Designing a minibinder against ketopantoate hydroxymethyltransferase

The target is a Bacillaceae protein identified as ketopantoate hydroxymethyltransferase, possibly a single domain of it. The site combines an exposed strand edge with neighbouring helices and loops.

The target sequence: MDINKLATQLGISVPDINTIRQTVVTQAFENNIGVRALVLLSQYPFLIIGPIAEVVSDYLVIEAEITNITELDGEKFRVHIDDIEVFYIEKENRPIPDIRNGMND

The starting binder, 93 residues long: DPEDVVADLFAFYIDDDGYTGVFYADFDDDDDVPVSVYFLYSEEEGLVRLIFVDDDGDVVEFVFINPDPDGPRRFSPFTLDVVLRLVRSLFGQ

Predicted complex (target, then binder):
């Protein structure tokens, strides 16, 4: 039984919500270095799709194969995990497509 | 195009302590395979897990980071558009 999953699913109160959030997010990325991820920053909408390069403290480093600003494709980004609004880590049978078609309409 | 956009049948909302609803979406012209959508919110974590389950039991999870301890905040139209496009692609094949 995974006690950490059970506690999360039950919404059990813990003393430091920011620590729990940061731990869940950083562990997801750290466990999937080299795997493609979709990461969305809300404050200035910015979409990044590409392999997770590393996790350093509270920062995700991701190599952007695809962004919503094509001039930035191929760049490496340092993203503070608290700036991430949503992420999806690619599963082998559910690859992330190029979803830019029609995004700028 | 409303006729081709299955995601128009998809509503996004969150309630305090559990599942908000079950939504079915048809991602293929001739295929009635439903996709169940579950929203799980914990105020103590500030996370919302959007879980999609198809008929075969395949699960796709998106993690939304919502720091508002009083409840979920409204996500931007850009975010909703990205999520809906991805869901359509991942399950519509």
């Amino acid at each position: 039984m995974d006690i950490n999953k059970l506690a999360t699913q039950l919404g059990i109160s813990v003393p430091d919500i920011n620590t729990i959030r940061q731990t869940v997010v950083t562990q997801a990325f750290e466990n999937n270095i080299g795997v493609r991820a979709l990461v969305l920053l809300s404050q200035y909408p910015f979409l990044i799709i590409g392999p997770i390069a590393e996790v350093v403290s509270d920062y995700l480093v991701i190599e952007a194969e695809i962004t919503n600003i094509t001039e930035l494709d191929g760049e490496k980004f340092r993203v503070h995990i608290d700036d991430i609004e949503v992420f999806y880590i690619e599963k082998e049978n559910r690859p992330i497509p190029d979803i830019r078609n029609g995004m700028n309409d | 195009d409303p006729e081709d956009v299955v995601a128009d049948l998809f509503a996004f909302y969150i309630d305090d302590d559990g599942y908000t609803g079950v939504f079915y979406a048809d991602f293929d012209d001739d295929d009635d395979v439903p996709v169940s959508v579950y929203f799980l919110y914990s105020e103590e974590e500030g996370l919302v897990r959007l879980i999609f389950v198809d008929d075969d039991g395949d699960v796709v999870e998106f993690v939304f980071i919502n720091p508002d301890p009083d409840g979920p905040r409204r996500f931007s139209p850009f975010t909703l558009d990205v999520v809906l496009r991805l869901v359509r692609s991942l399950f519509g094949q």

All structures and binding effects described here come from computer prediction, with no laboratory measurement behind them.

The binder's third strand pairs with the target's strand at E85 and F87, while its second helix lies across target L38, L40 and the loop around P97. Mutations always refer to the binder. Each mutant is compared with the template, the best design so far.

What happens with I to L at position 65, on the pairing strand? Predicted binding is about the same, so the template stays. Leucine keeps the contacts with target R21, V25 and I84 and the backbone hydrogen bond to E85. It also reaches F87, without evident benefit.

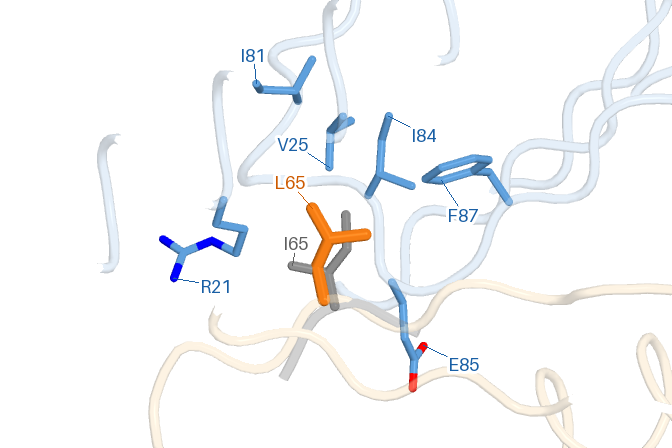
I to L at position 65 near target R21, V25, I84 and F87, with the old side chain gray, the new one orange and target residues blue. Here and below, any dashes link polar atoms that lie close in one sampled model; the discussion ignores those that don't recur across predictions.

How about P to H at loop position 67, with L to I at helix position 90? This is a better predicted binder and becomes the template. Proline had no stable contact, whereas histidine hydrogen-bonds to the backbone of target D82 and I84. Isoleucine stays against target Y88 and R94, though a backbone bond to R94 goes. The histidine's bonds may explain the gain, but neither mutation is tested alone.

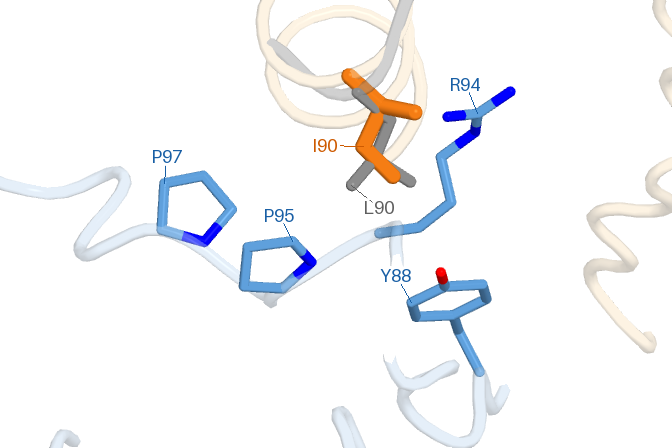
L to I at position 90, beside target Y88 and R94.

What comes of H to K at position 67 and T to S at helix position 79? The mutant scores level with the template and is set aside. Lysine keeps the bond to target I84 and rests against D82 and D83. Serine still hydrogen-bonds to target E85 but no longer reaches L40, suggesting that the hydroxyl is the useful part.

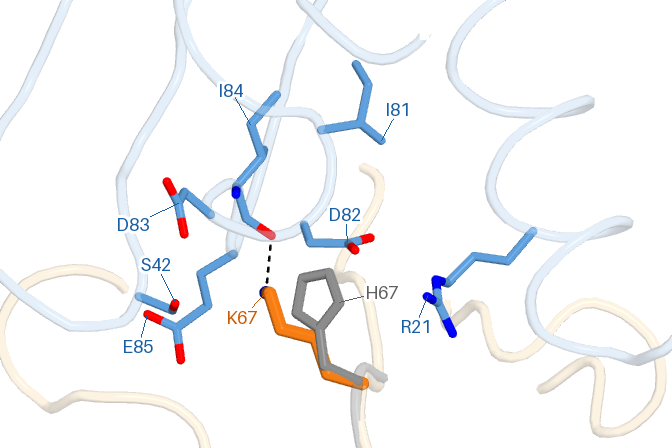
H to K at position 67, near target D82, D83 and I84.

And V to L at strand position 60, with F to M at helix position 78? The pair is expected to enhance affinity, and both mutations carry forward. Leucine, like valine, lies against target Y88. Methionine keeps target P45 and N68 but loses L40, and binder D54 gives up its salt bridge to R94. These contacts leave the gain unexplained.

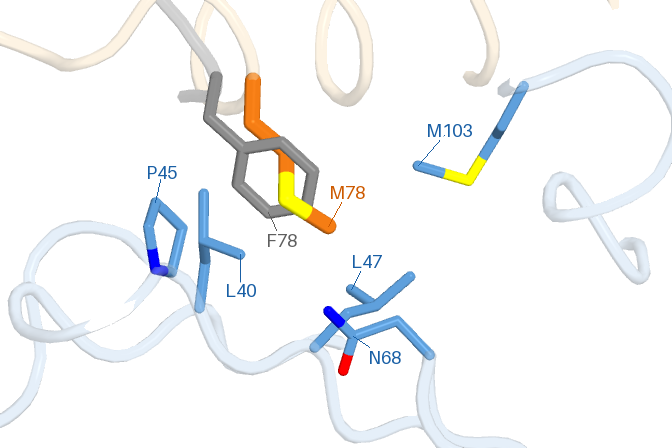
F to M at position 78, among target L40, P45 and N68.

How does D to K at strand position 58 fare alongside F to D at loop position 75? The result is a predicted loss, and the template stands. A salt bridge with target R94 gives way to two nearby positive charges. Meanwhile, phenylalanine's contact with target E85 disappears, and the aspartate finds no steady partner. Either charge repulsion or lost packing could be responsible.

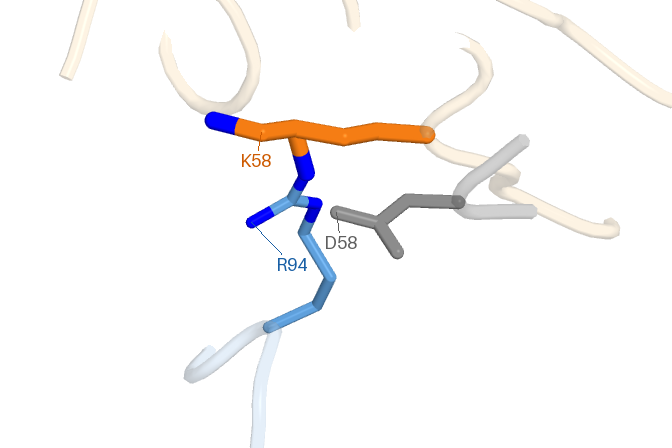
D to K at position 58, next to target R94.

What about V to L at strand position 63 and S to D at helix position 89? The mutant scores far below the template, with no reliable binding arrangement. Valine lay against target F87 and shared a backbone hydrogen bond with it; serine only grazed P97. Leucine favors strands less than valine does and may disturb the pairing, though the new charge could also contribute.

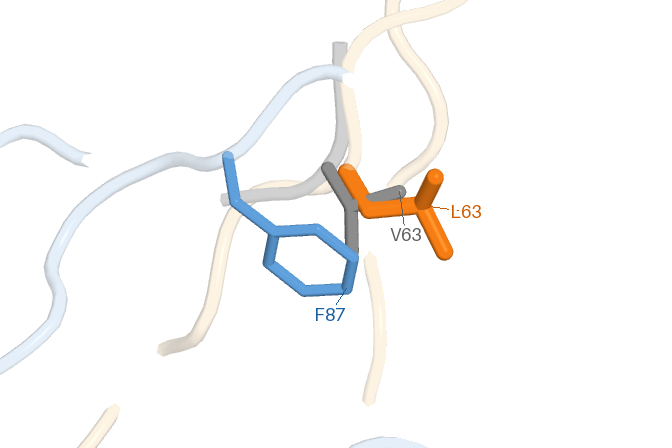
V to L at position 63, beside target F87.

What follows from R to E at helix position 85? Predicted affinity hardly moves, and arginine is retained. Glutamate still touches target I99 and G102 but loses M103 and the hydrogen bond to the G102 backbone. Neither that bond nor the positive charge appears essential.

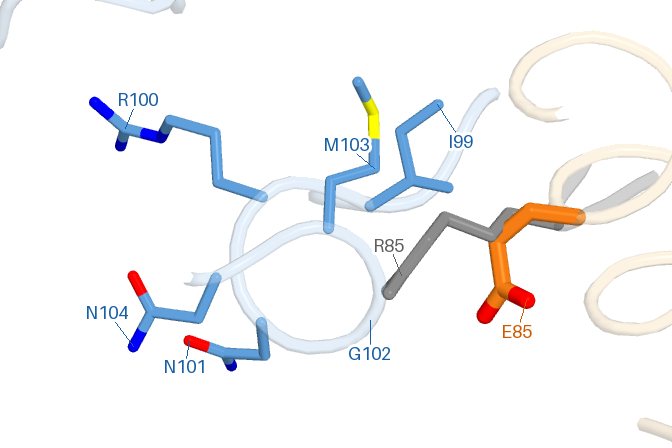
R to E at position 85, near target I99, G102 and M103.

How do E to L at loop position 43 and R to M at strand position 49 work together? They make a much poorer predicted binder and are dropped. The original residues only brushed target I17 and V24. Leucine finds no lasting contact, while methionine settles against target I20 and R21. The whole binder shifts, parting its L47 from target V24, D58 from R94 and L60 from Y88. The added hydrophobic surface may encourage a less favorable placement.

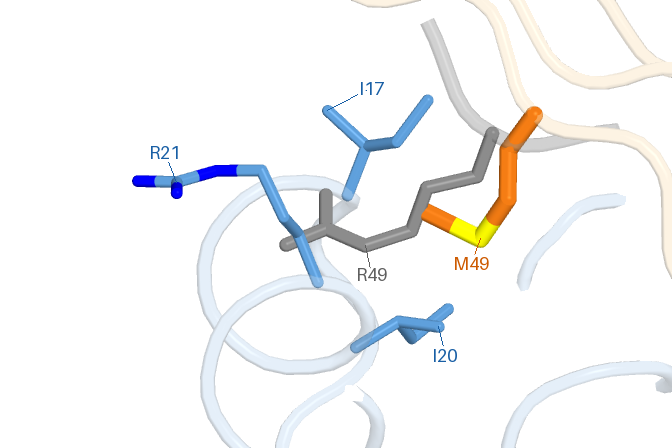
R to M at position 49 near target I17, I20 and R21, with the old binder overlaid on the new pose.

What if the mutations are E to M at loop position 44 and S to K at position 89? There is no clear predicted change, so neither is kept. Methionine, like glutamate, only skims target I17 and I20. Lysine's long chain reaches target P97 and I99, but extra contact at this rim seems to add little.

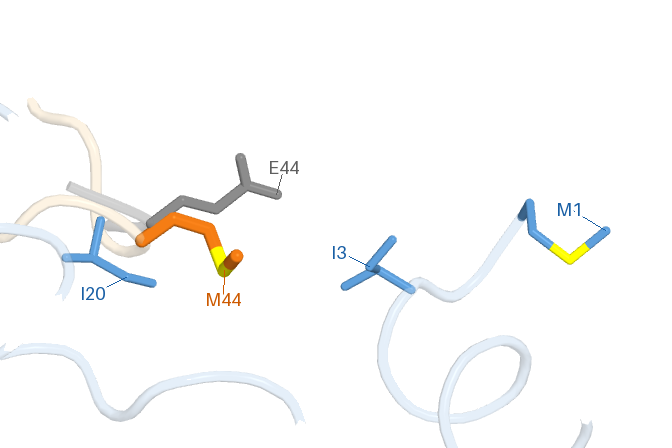
E to M at position 44, near target M1, I3 and I20.

And E to Q at position 44, with F to L at strand position 62? This combination is expected to reduce affinity and is discarded. Glutamine remains peripheral. Phenylalanine spanned target V86 and Y88, whereas leucine reaches only Y88, making the missing ring the likelier cause.

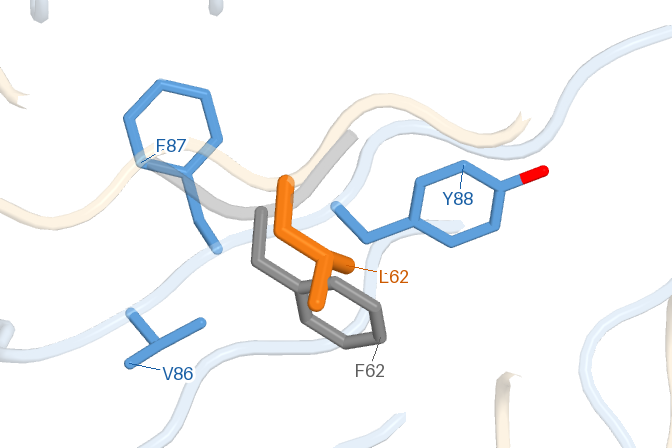
F to L at position 62, opposite target V86 and Y88.

What results from R to G at position 49 and I to A at position 90? The predicted loss is large, and no trustworthy complex emerges. Alanine is probably too short to replace isoleucine against target Y88 and R94. Arginine had little target contact, but flexible glycine could weaken the binder's own sheet.

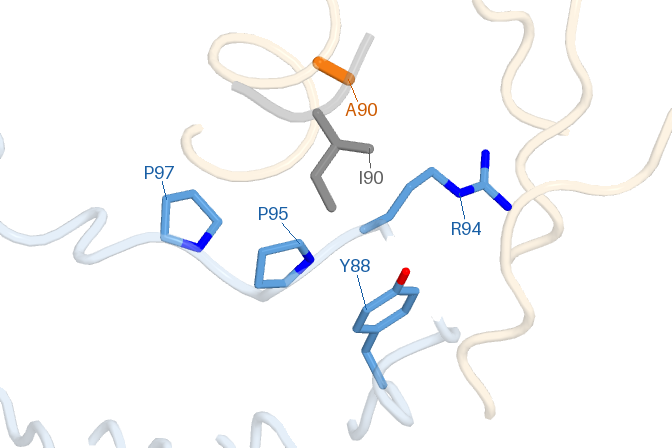
I to A at position 90 near target Y88 and R94, overlaid on the earlier design's pose.

How about V to A at strand position 59 and L to K at position 60? The mutant falls far below the template in predicted binding, and its placement is uncertain. Valine was only lightly in touch with target K91. Lysine replaces the hydrophobic partner of target Y88 and could bring a positive charge close to R94, plausibly a poor match.

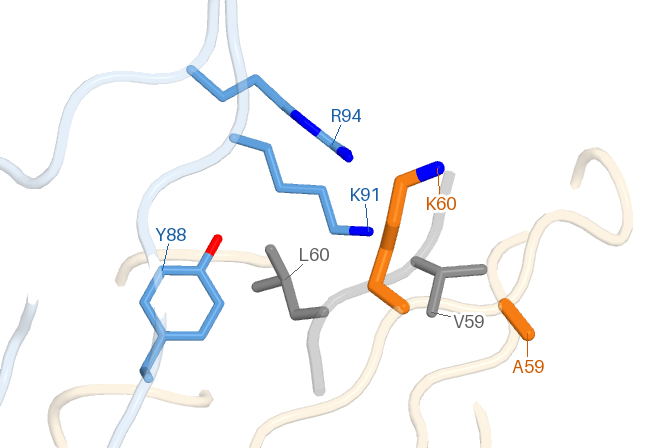
L to K at position 60 and V to A at 59 near target Y88, K91 and R94, overlaid on the earlier pose.

What does G to V at strand position 46 do when paired with L to T at position 60? It yields a far poorer predicted binder with no dependable fit. Glycine sat at the fringe of target I17 and R21, where valine might crowd. Threonine resembles the valine once tolerated at 60 but is polar, which may suit target Y88 less well.

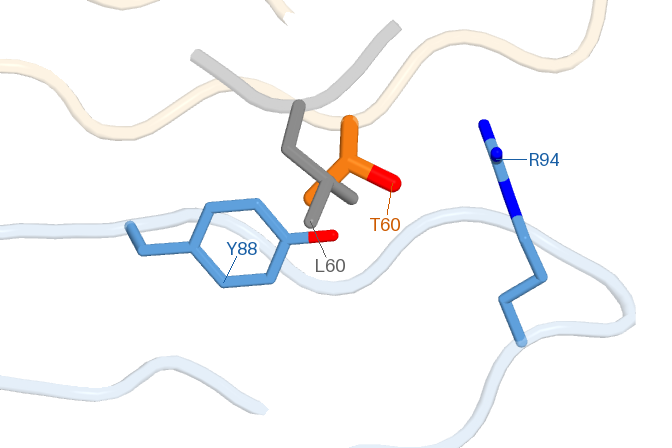
L to T at position 60 near target Y88 and R94, overlaid on the earlier pose.

What about D to W at position 58 and E to W at strand position 61? A large predicted loss follows, with the docking unresolved. Aspartate paired with target R94, while glutamate just reached F87 and Y88. Two bulky rings may overcrowd the strand, though their effects cannot be separated.

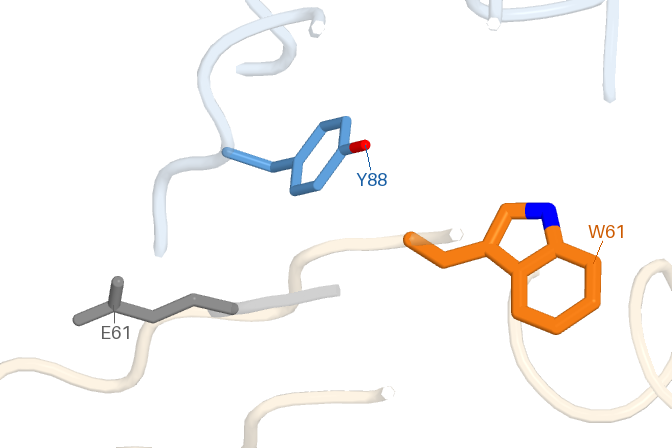
E to W at position 61 near target Y88, overlaid on the earlier pose.

And D to E at position 58, by itself? It scores about the same as the template, which remains in place. Glutamate preserves both the contact and the salt bridge with target R94, whose flexible side chain can presumably accommodate either length.

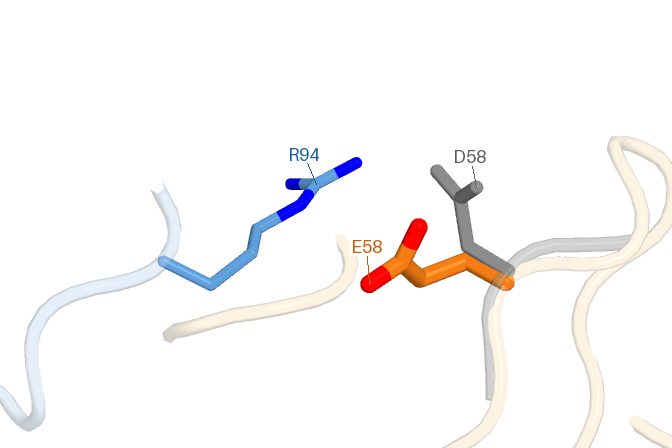
D to E at position 58, beside target R94.

What is the effect of F to A at position 62 and F to Y at strand position 64? The pair is expected to reduce affinity sharply, and no convincing bound structure forms. Both phenylalanines covered target V86, with the first also meeting Y88. Alanine removes a ring and tyrosine adds a hydroxyl, so this hydrophobic patch may suffer from either.

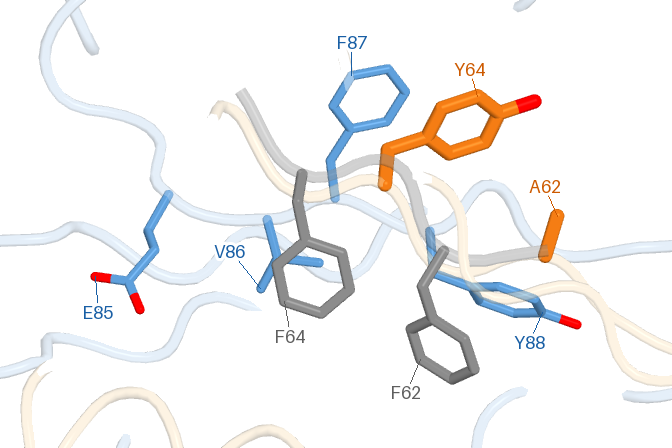
F to A at position 62 and F to Y at 64 near target V86 and Y88, overlaid on the earlier pose.

How does D to Y at position 58 fare alone? Predicted binding is essentially unchanged, and aspartate stays. Tyrosine rests against target R94 without a salt bridge, while binder N66 gains a backbone hydrogen bond to target R21. The salt bridge therefore seems replaceable, and an aromatic ring at 58 is not enough to explain the earlier tryptophan result.

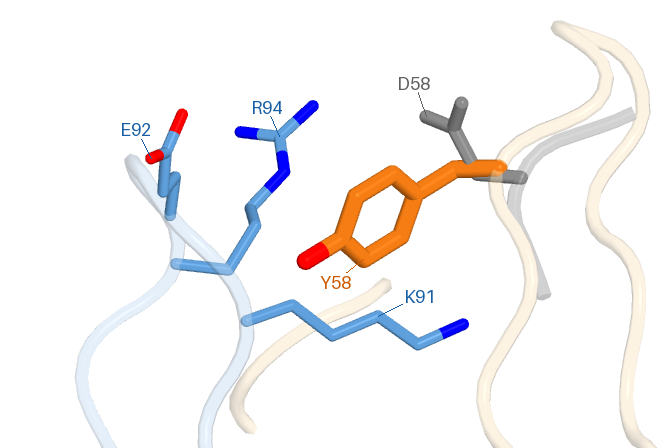
D to Y at position 58, near target K91, E92 and R94.

What happens with D to K at position 81 and L to T at position 86, both in the second helix? The mutant scores above the template and replaces it. Neither residue at 81 holds a steady contact. Leucine met target Y88, I96 and P97, while threonine only brushes L38 and I99. Elsewhere, binder V83 meets target V86, binder V82 moves from L38 to L40, and binder D54 regains its salt bridge with R94. The smaller side chain may let the helix settle differently, though the charge reversal could matter too.

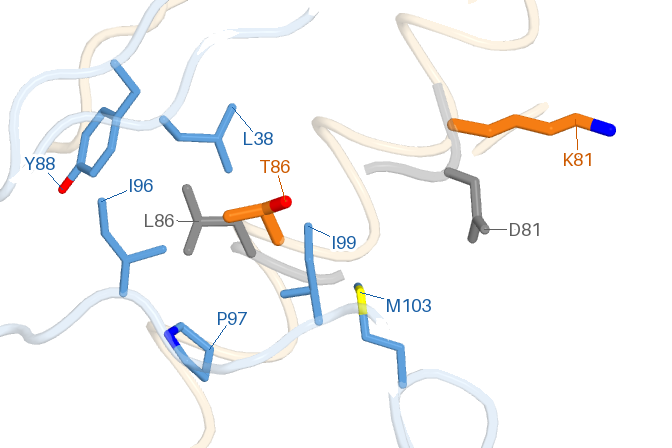
L to T at position 86 and D to K at 81, near target L38, Y88, I99 and M103.

And I to L at position 65, on the present template? This time it brings a predicted gain and is kept. Leucine retains isoleucine's contacts and adds target I81. Binder N66 and H67 now hydrogen-bond to target R21, with H67 releasing its bonds to D82 and I84. Since this mutation was neutral in the starting design, its value appears to depend on the intervening changes, perhaps the nearby histidine.

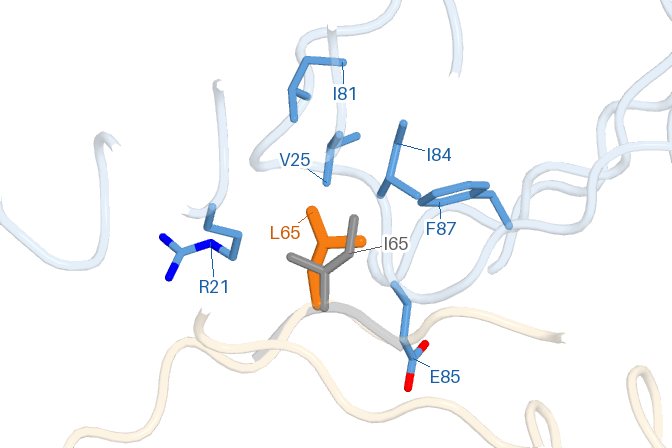
I to L at position 65, among target R21, V25, I81, I84 and F87.

This mutant is the best design overall, a far better predicted binder than the start, with a confidently modelled interface. It carries L60, L65, H67, M78, K81, T86 and I90.

The final sequence: DPEDVVADLFAFYIDDDGYTGVFYADFDDDDDVPVSVYFLYSEEEGLVRLIFVDDDGDVLEFVFLNHDPDGPRRFSPMTLKVVLRTVRSIFGQ

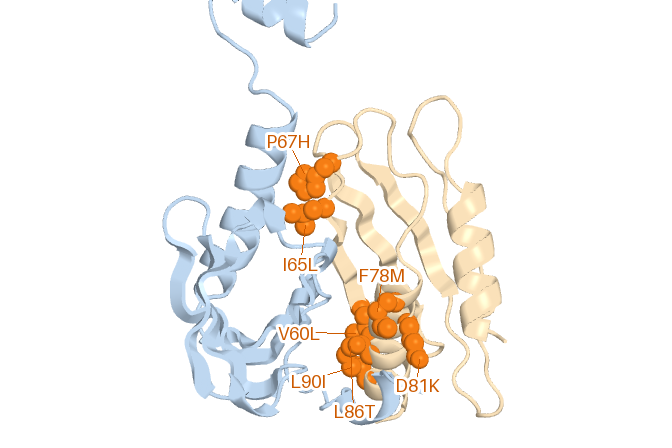
The final complex, with the target pale blue, the binder pale orange and the mutated side chains as orange spheres.

For this target, the predictions favor a strand that pairs with E85 and F87 and presents hydrophobic side chains: leucine at binder position 60 for target Y88, phenylalanines at 62 and 64 over V86, valine at 63 against F87, and leucine at 65 among V25, I81 and I84. Around this core, they favor a hydrogen-bonding side chain at 67, a hydroxyl at 79 for target E85, and isoleucine at 90 against Y88 and R94. Methionine at 78, lysine at 81 and threonine at 86 also belong to favored pairs, and position 58 accepts an acid or tyrosine.

The predictions suggest avoiding polar residues at 60, smaller ones at 62 or 90, positive charge facing target R94, tryptophan at both 58 and 61, and replacement of binder R49. These cautions all come from paired mutations, so the blame for any one remains an inference.